Scientist: The target is archaeal transcription factor E: MNKKISRSRGKKVVKKRAEVKKNPHPKPSDDPVLMDILIRIAGERGYEIAKELMGNEITDEEIANRMGIRVNLVRKVLYSLYENRVVSYHRVRDEHSGWYVYYWRIEPERAREYFDNNKRQLIQKLEDRLDTERSTNFFSCGNGDPKLPFELAAENDFKCPRCGDKLEPYDNSSVITALERQIELLRHHLMES

The starting minibinder is: NKEELKKYLEEELEELRKEIKELFKYFDDEDDDDDDEDYQATRNALMDALDEYVEVKEELAKL

Colleague: All structures and binding changes here are computed by a model that scores predicted interfaces; none is measured.

Scientist: What does K57H, in the binder's second helix, do?

Colleague: It is predicted to improve binding, and it becomes the template for further mutations. Lysine only grazes the target's R85 and Y114, whereas histidine hydrogen bonds to R85, which probably explains the gain.

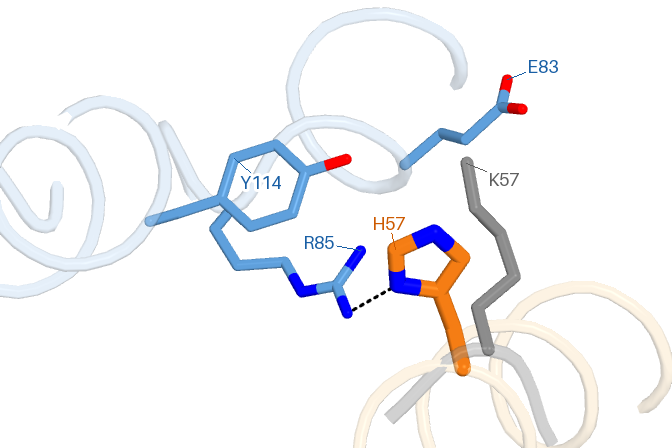
K57H is shown with the old side chain gray, the new one orange, and target residues E83, R85 and Y114 blue. Throughout, dashed lines are the polar contacts of just the one model drawn; the discussion ignores those that don't recur across predictions.

Scientist: How about Y39L/L50I, in the same helix?

Colleague: That variant is inferior by the score. Leucine lacks the hydroxyl that lets Y39 hydrogen bond to target N72 and R75, and binder E37 loses contact with target W99. Isoleucine at 50 still rests against target Y79 and Y82. The lost bonds are a plausible cause, but neither mutation is tested alone.

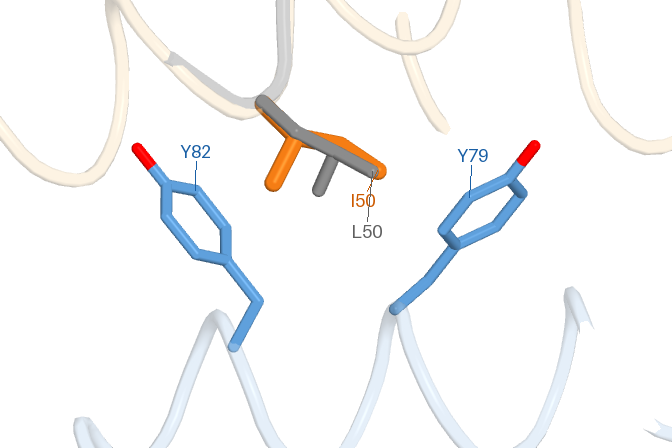
L50I appears beside target Y79 and Y82, with the old binder overlaid on the new pose.

Scientist: And V54A, a turn further along?

Colleague: It is predicted to impair binding severely. Valine nestles against target Y82 and R85, while alanine offers just a backbone hydrogen bond to R85. Binder Y53 also leaves target E83, and binder E58 loses its salt bridge to R85. Valine's bulk seems to seat this end of the helix.

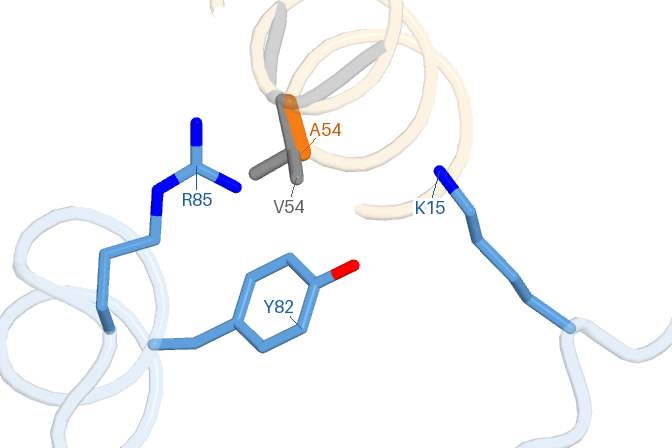
V54A is drawn with target K15, Y82 and R85, with the old binder overlaid on the new pose.

Scientist: What happens with L46F, in the middle of that helix?

Colleague: By the score, it is far inferior. Leucine lies against target Y79, but with phenylalanine the model cannot place the binder reliably. The rigid ring may be too large for this spot.

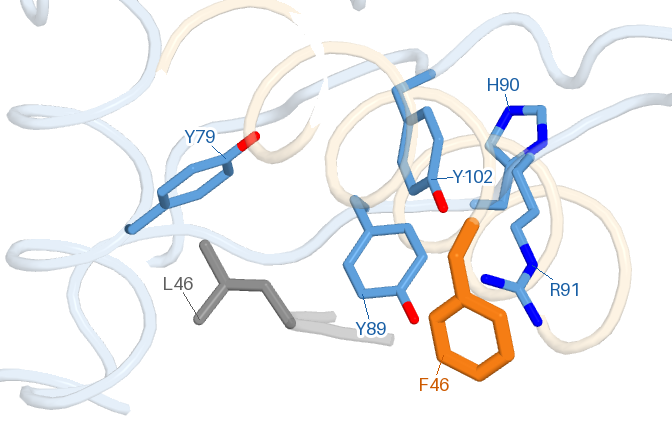
L46F is superimposed on the earlier pose, near target Y79, Y89 and Y102.

Scientist: What about R43Y, a turn earlier?

Colleague: This is predicted to impair binding greatly. Arginine forms a salt bridge with target D60, bonds to the backbone of Y100, and lies against Y102 and the like-charged R75. Tyrosine keeps that packing and hydrogen bonds to D60, but the binder shifts. Its I20 reaches target Y79, while its D34 and E37 lose target R75 and W99, respectively. A neutral hydrogen bond seems a poor substitute for the charge pair.

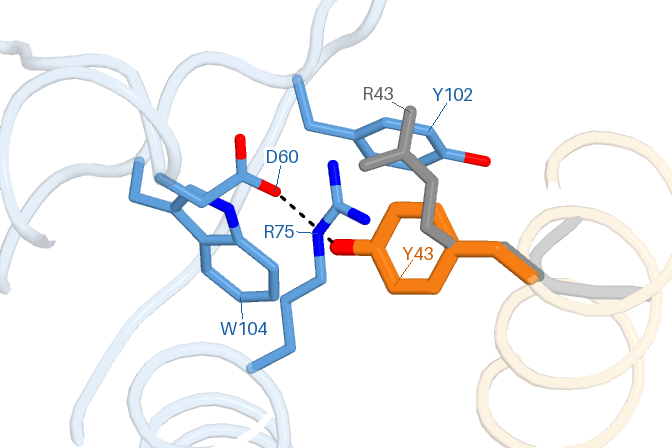
R43Y sits among target D60, R75, Y102 and W104, with the old binder overlaid on the new pose.

Scientist: Suppose position 57 changes again, with H57E?

Colleague: The variant is superior by the score and becomes the template. Histidine's hydrogen bond to target R85 gives way to a salt bridge, plus a hydrogen bond to target Y114. A carboxylate likely suits both the positive charge and the neighbouring hydroxyl.

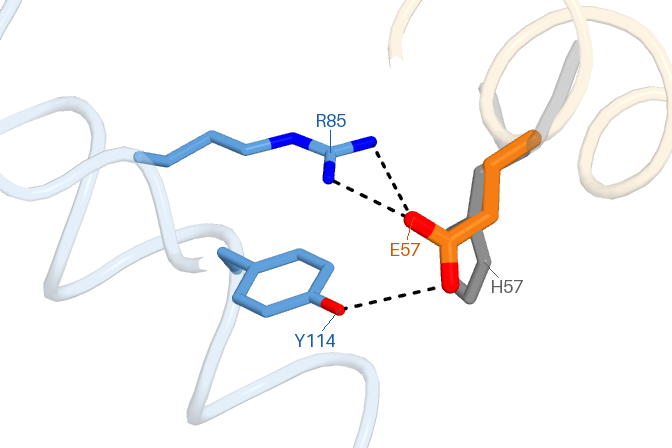
H57E is shown with target R85 and Y114.

Scientist: How does F24W/R43Y fare, with a mutation in each helix?

Colleague: It is far inferior by the score. In the template, F24 leans on target K76 and Y79, and R43 pairs with target D60. The variant has no dependable placement. Since R43Y already scores poorly alone, tryptophan's share is unclear.

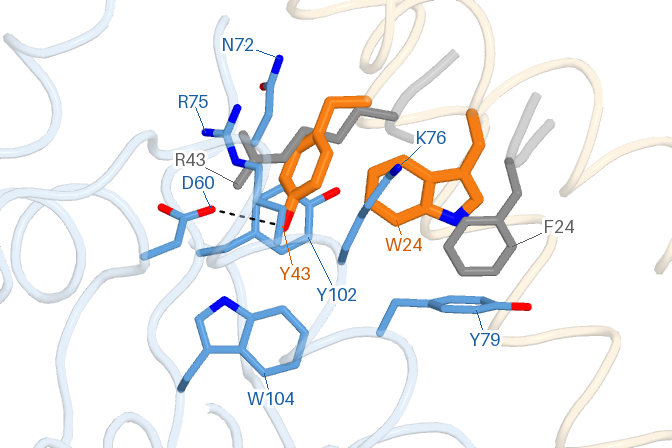
F24W/R43Y appears with target residues including D60, R75, K76 and Y79.

Scientist: And R43Y alone, on this template carrying E57?

Colleague: Again, it is predicted to impair binding severely. This time the binder's position is uncertain, so new contacts cannot be read. E57 apparently does not make up for losing arginine's pairing with target D60.

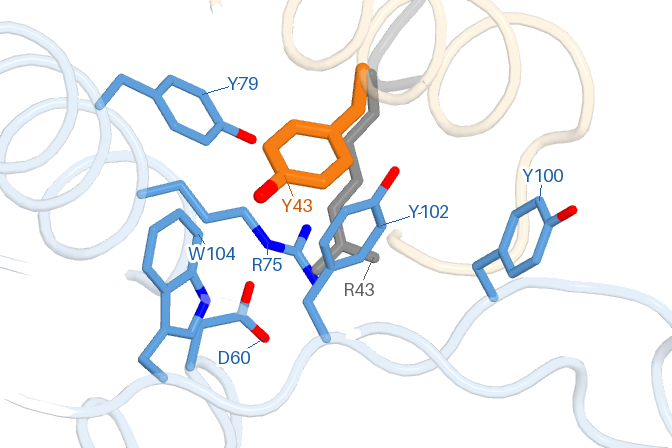
R43Y is superimposed on the earlier pose, near target D60, R75 and Y102.

Scientist: What of D34T/Y39E, in the connecting loop and the second helix?

Colleague: Predicted binding is about unchanged, so the template stays. Threonine gives up a salt bridge to target R75 but also ends a like-charge encounter with target E61. Glutamate at 39 hydrogen bonds to target N72, though not R75. Elsewhere, binder E30 gains a salt bridge to target K76, while binder D32 and E37 lose packing. These effects may cancel.

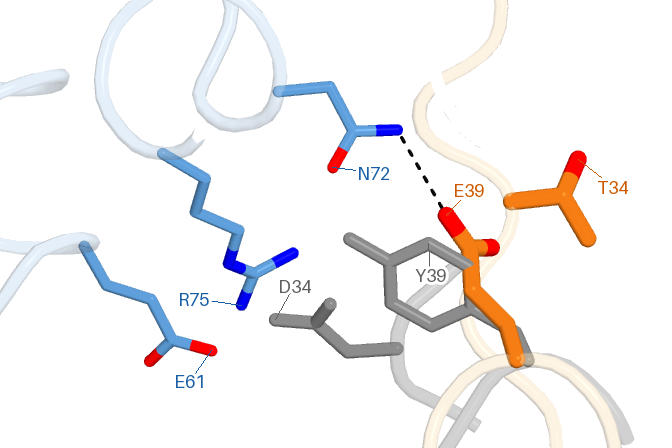
D34T/Y39E is drawn with target E61, N72 and R75.

Scientist: What does N44I do, in the second helix?

Colleague: It scores about level with the template and is not kept. Isoleucine preserves asparagine's contact with target Y100 but cannot hydrogen bond to target Y102, suggesting that bond is dispensable.

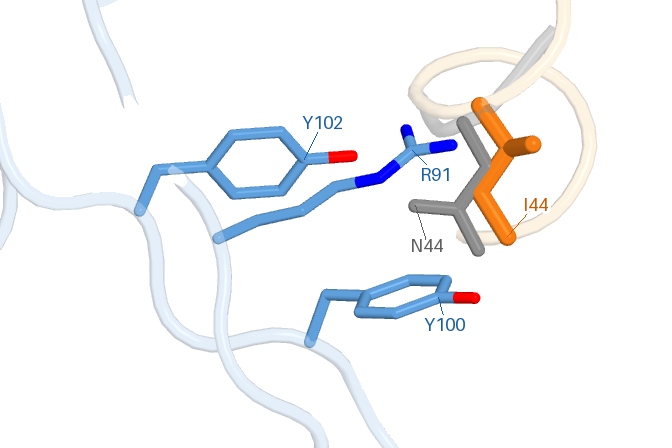
N44I is shown beside target R91, Y100 and Y102.

Scientist: And D51K, two turns along?

Colleague: Predicted binding hardly changes, and aspartate stays. It hydrogen bonds to target Y82 and Y89, which lysine merely brushes. The contacts don't explain why losing those bonds costs so little.

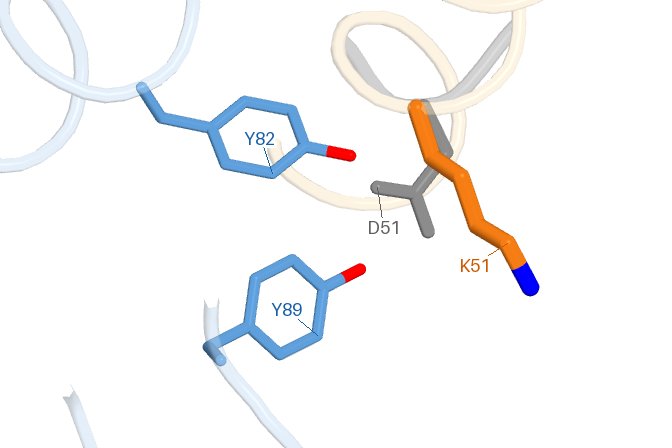
D51K appears with target Y82 and Y89.

Scientist: How about D51F?

Colleague: That one is far inferior by the score, and no trustworthy arrangement emerges. Lysine also loses aspartate's hydrogen bonds, so the likelier problem is fitting a stiff ring beside the target's tyrosines, where a flexible chain could bend away.

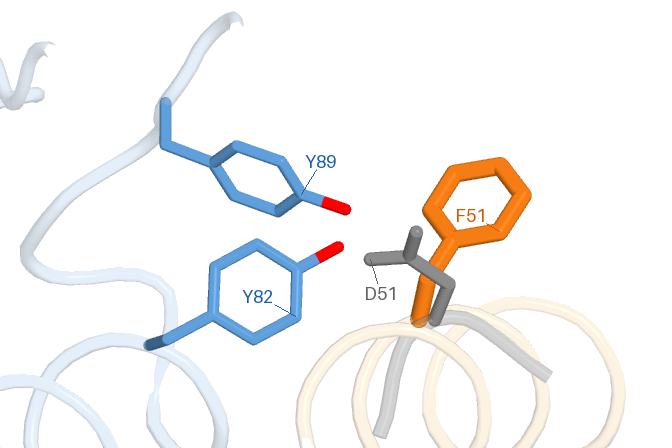
D51F is superimposed on the earlier pose, beside target Y82 and Y89.

Scientist: What comes of F24Y/Q40V, one in each helix?

Colleague: The pair is predicted to impair binding. Tyrosine at 24 keeps target Y79 but loses K76, while valine, like glutamine, touches target W99. Binder R43 loses its hold on target D60 and Y102, and binder D32 leaves target V71. The disturbance at R43 may matter, but it cannot be assigned to either mutation.

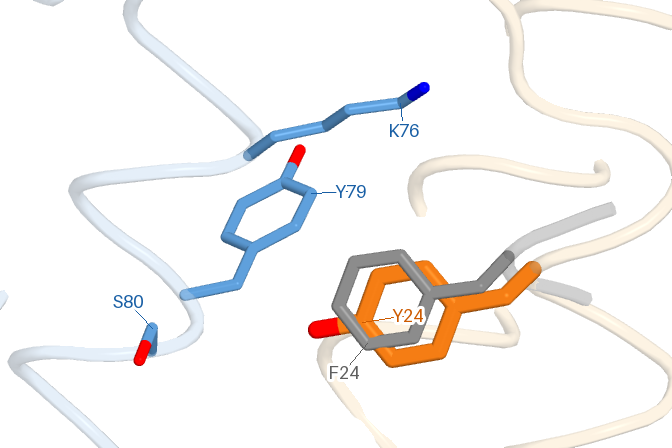
F24Y is drawn with target K76, Y79 and S80.

Scientist: And Q40F by itself?

Colleague: It is inferior by the score. Phenylalanine still meets target W99, but binder F27 and D32 lose contact with target N72 and V71, respectively. Both hydrophobic replacements come with losses elsewhere, so glutamine may fit better beside W99.

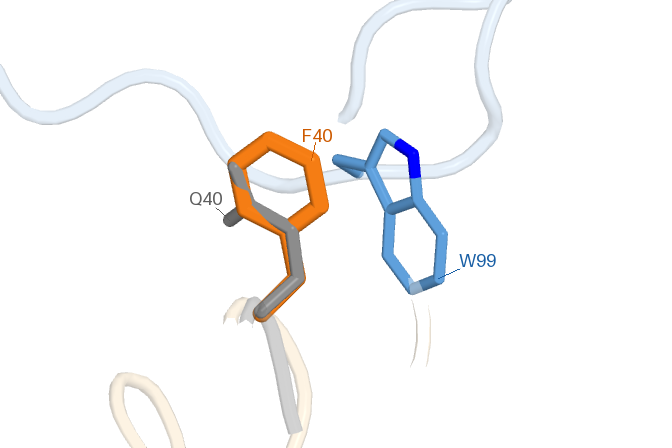
Q40F is shown next to target W99.

Scientist: Further along that helix, what does V54E do?

Colleague: It is predicted to impair binding. Glutamate forms salt bridges with target R85 and R110, and trades valine's packing on Y82 for a hydrogen bond. Binder L50 gains target E83, but, as with alanine, binder Y53 loses E83 and binder E58 loses its bridge to R85. The new charge may simply compete with its neighbours while sacrificing a hydrophobic fit.

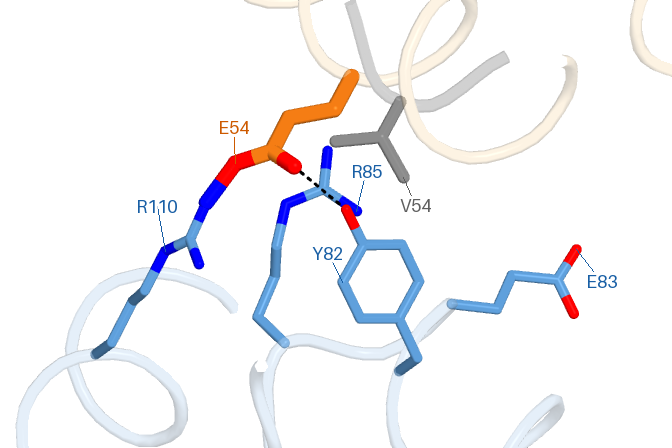
V54E appears among target Y82, E83, R85 and R110.

Scientist: What if a loop mutation joins D51K, giving D35T/D51K?

Colleague: The score is much the same, and the template stands. D35 has no stable partner, and threonine only skims target K11 and W99. Lysine again hardly reaches target Y82 and Y89. Target N72 swaps contact with binder D32 for a backbone hydrogen bond with binder F27, perhaps an even exchange.

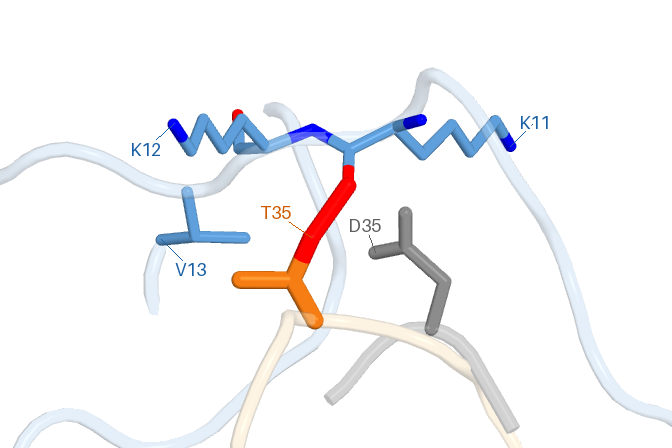
D35T is drawn with target K11, K12 and V13.

Scientist: How does D34K/R43W do, in the loop and second helix?

Colleague: It is predicted to impair binding drastically. The residues that form salt bridges with target R75 and D60 are both replaced, and the model finds no convincing complex. Lysine may repel R75 and tryptophan may crowd the site, but their effects cannot be separated.

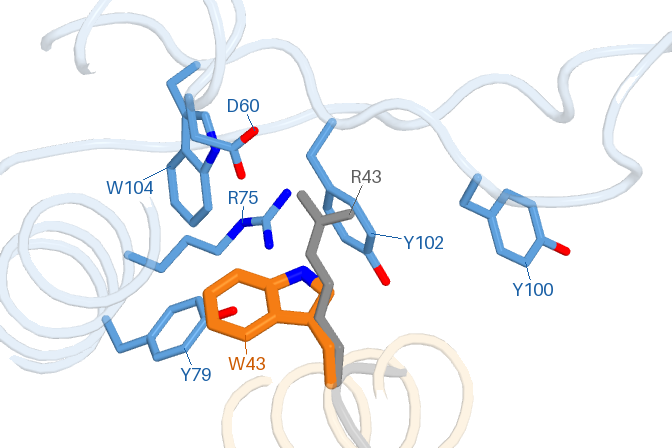
R43W is superimposed on the earlier pose, near target D60, R75 and Y102.

Scientist: And N44A/L46M, midway along the second helix?

Colleague: This variant is superior by the score and becomes the template. Alanine gives up asparagine's contacts and only lightly touches target R91 and Y102, while methionine takes over leucine's place against target Y79. The binder shifts, and its D32 leaves target V71 and N72. A smaller residue and a more flexible one may let the helix settle, but the contacts don't clearly explain the gain, and neither mutation can take sole credit.

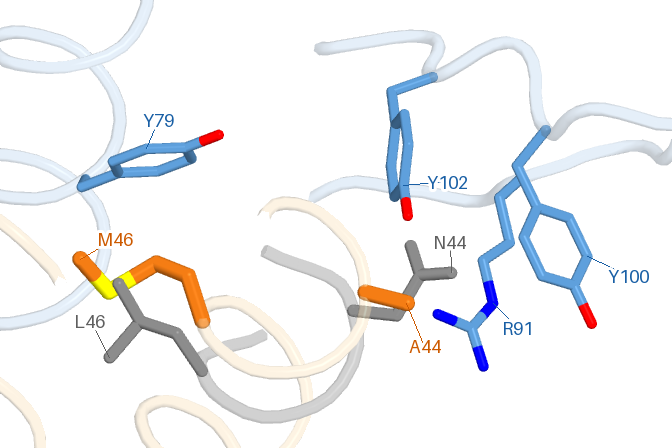
N44A/L46M is shown with target Y79, R91, Y100 and Y102.

Scientist: Which design is best overall?

Colleague: The one carrying N44A/L46M/K57E, far superior to the start by the score and with a confidently predicted interface: NKEELKKYLEEELEELRKEIKELFKYFDDEDDDDDDEDYQATRAAMMDALDEYVEVEEELAKL

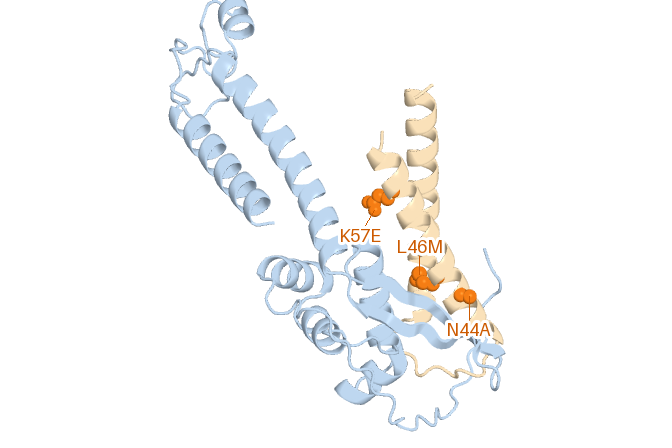
The whole final complex has the target pale blue, the binder pale orange, and the side chains changed by N44A/L46M/K57E as orange spheres.

Scientist: So what does this target want from a binder?

Colleague: The predictions favor a helix laying nonaromatic hydrophobic side chains across the target's tyrosine-rich face. Binder M46, M47, L50 and V54 cover target Y79 and Y82, although M47 is never varied. From the first helix, binder F24 and F27 add contacts with target K76 and Y79.

Around that core, they favor complementary charges: arginine at binder position 43 for target D60, and glutamate at 57 for target R85 and Y114. Polar residues at binder positions 39 and 40 look preferable, while 44 needs no hydrogen bond and 51 tolerates lysine.

They disfavor aromatic rings at binder positions 40, 43, 46 and 51, and shrinking or charging V54. An added contact seems worth little if it displaces those already in place.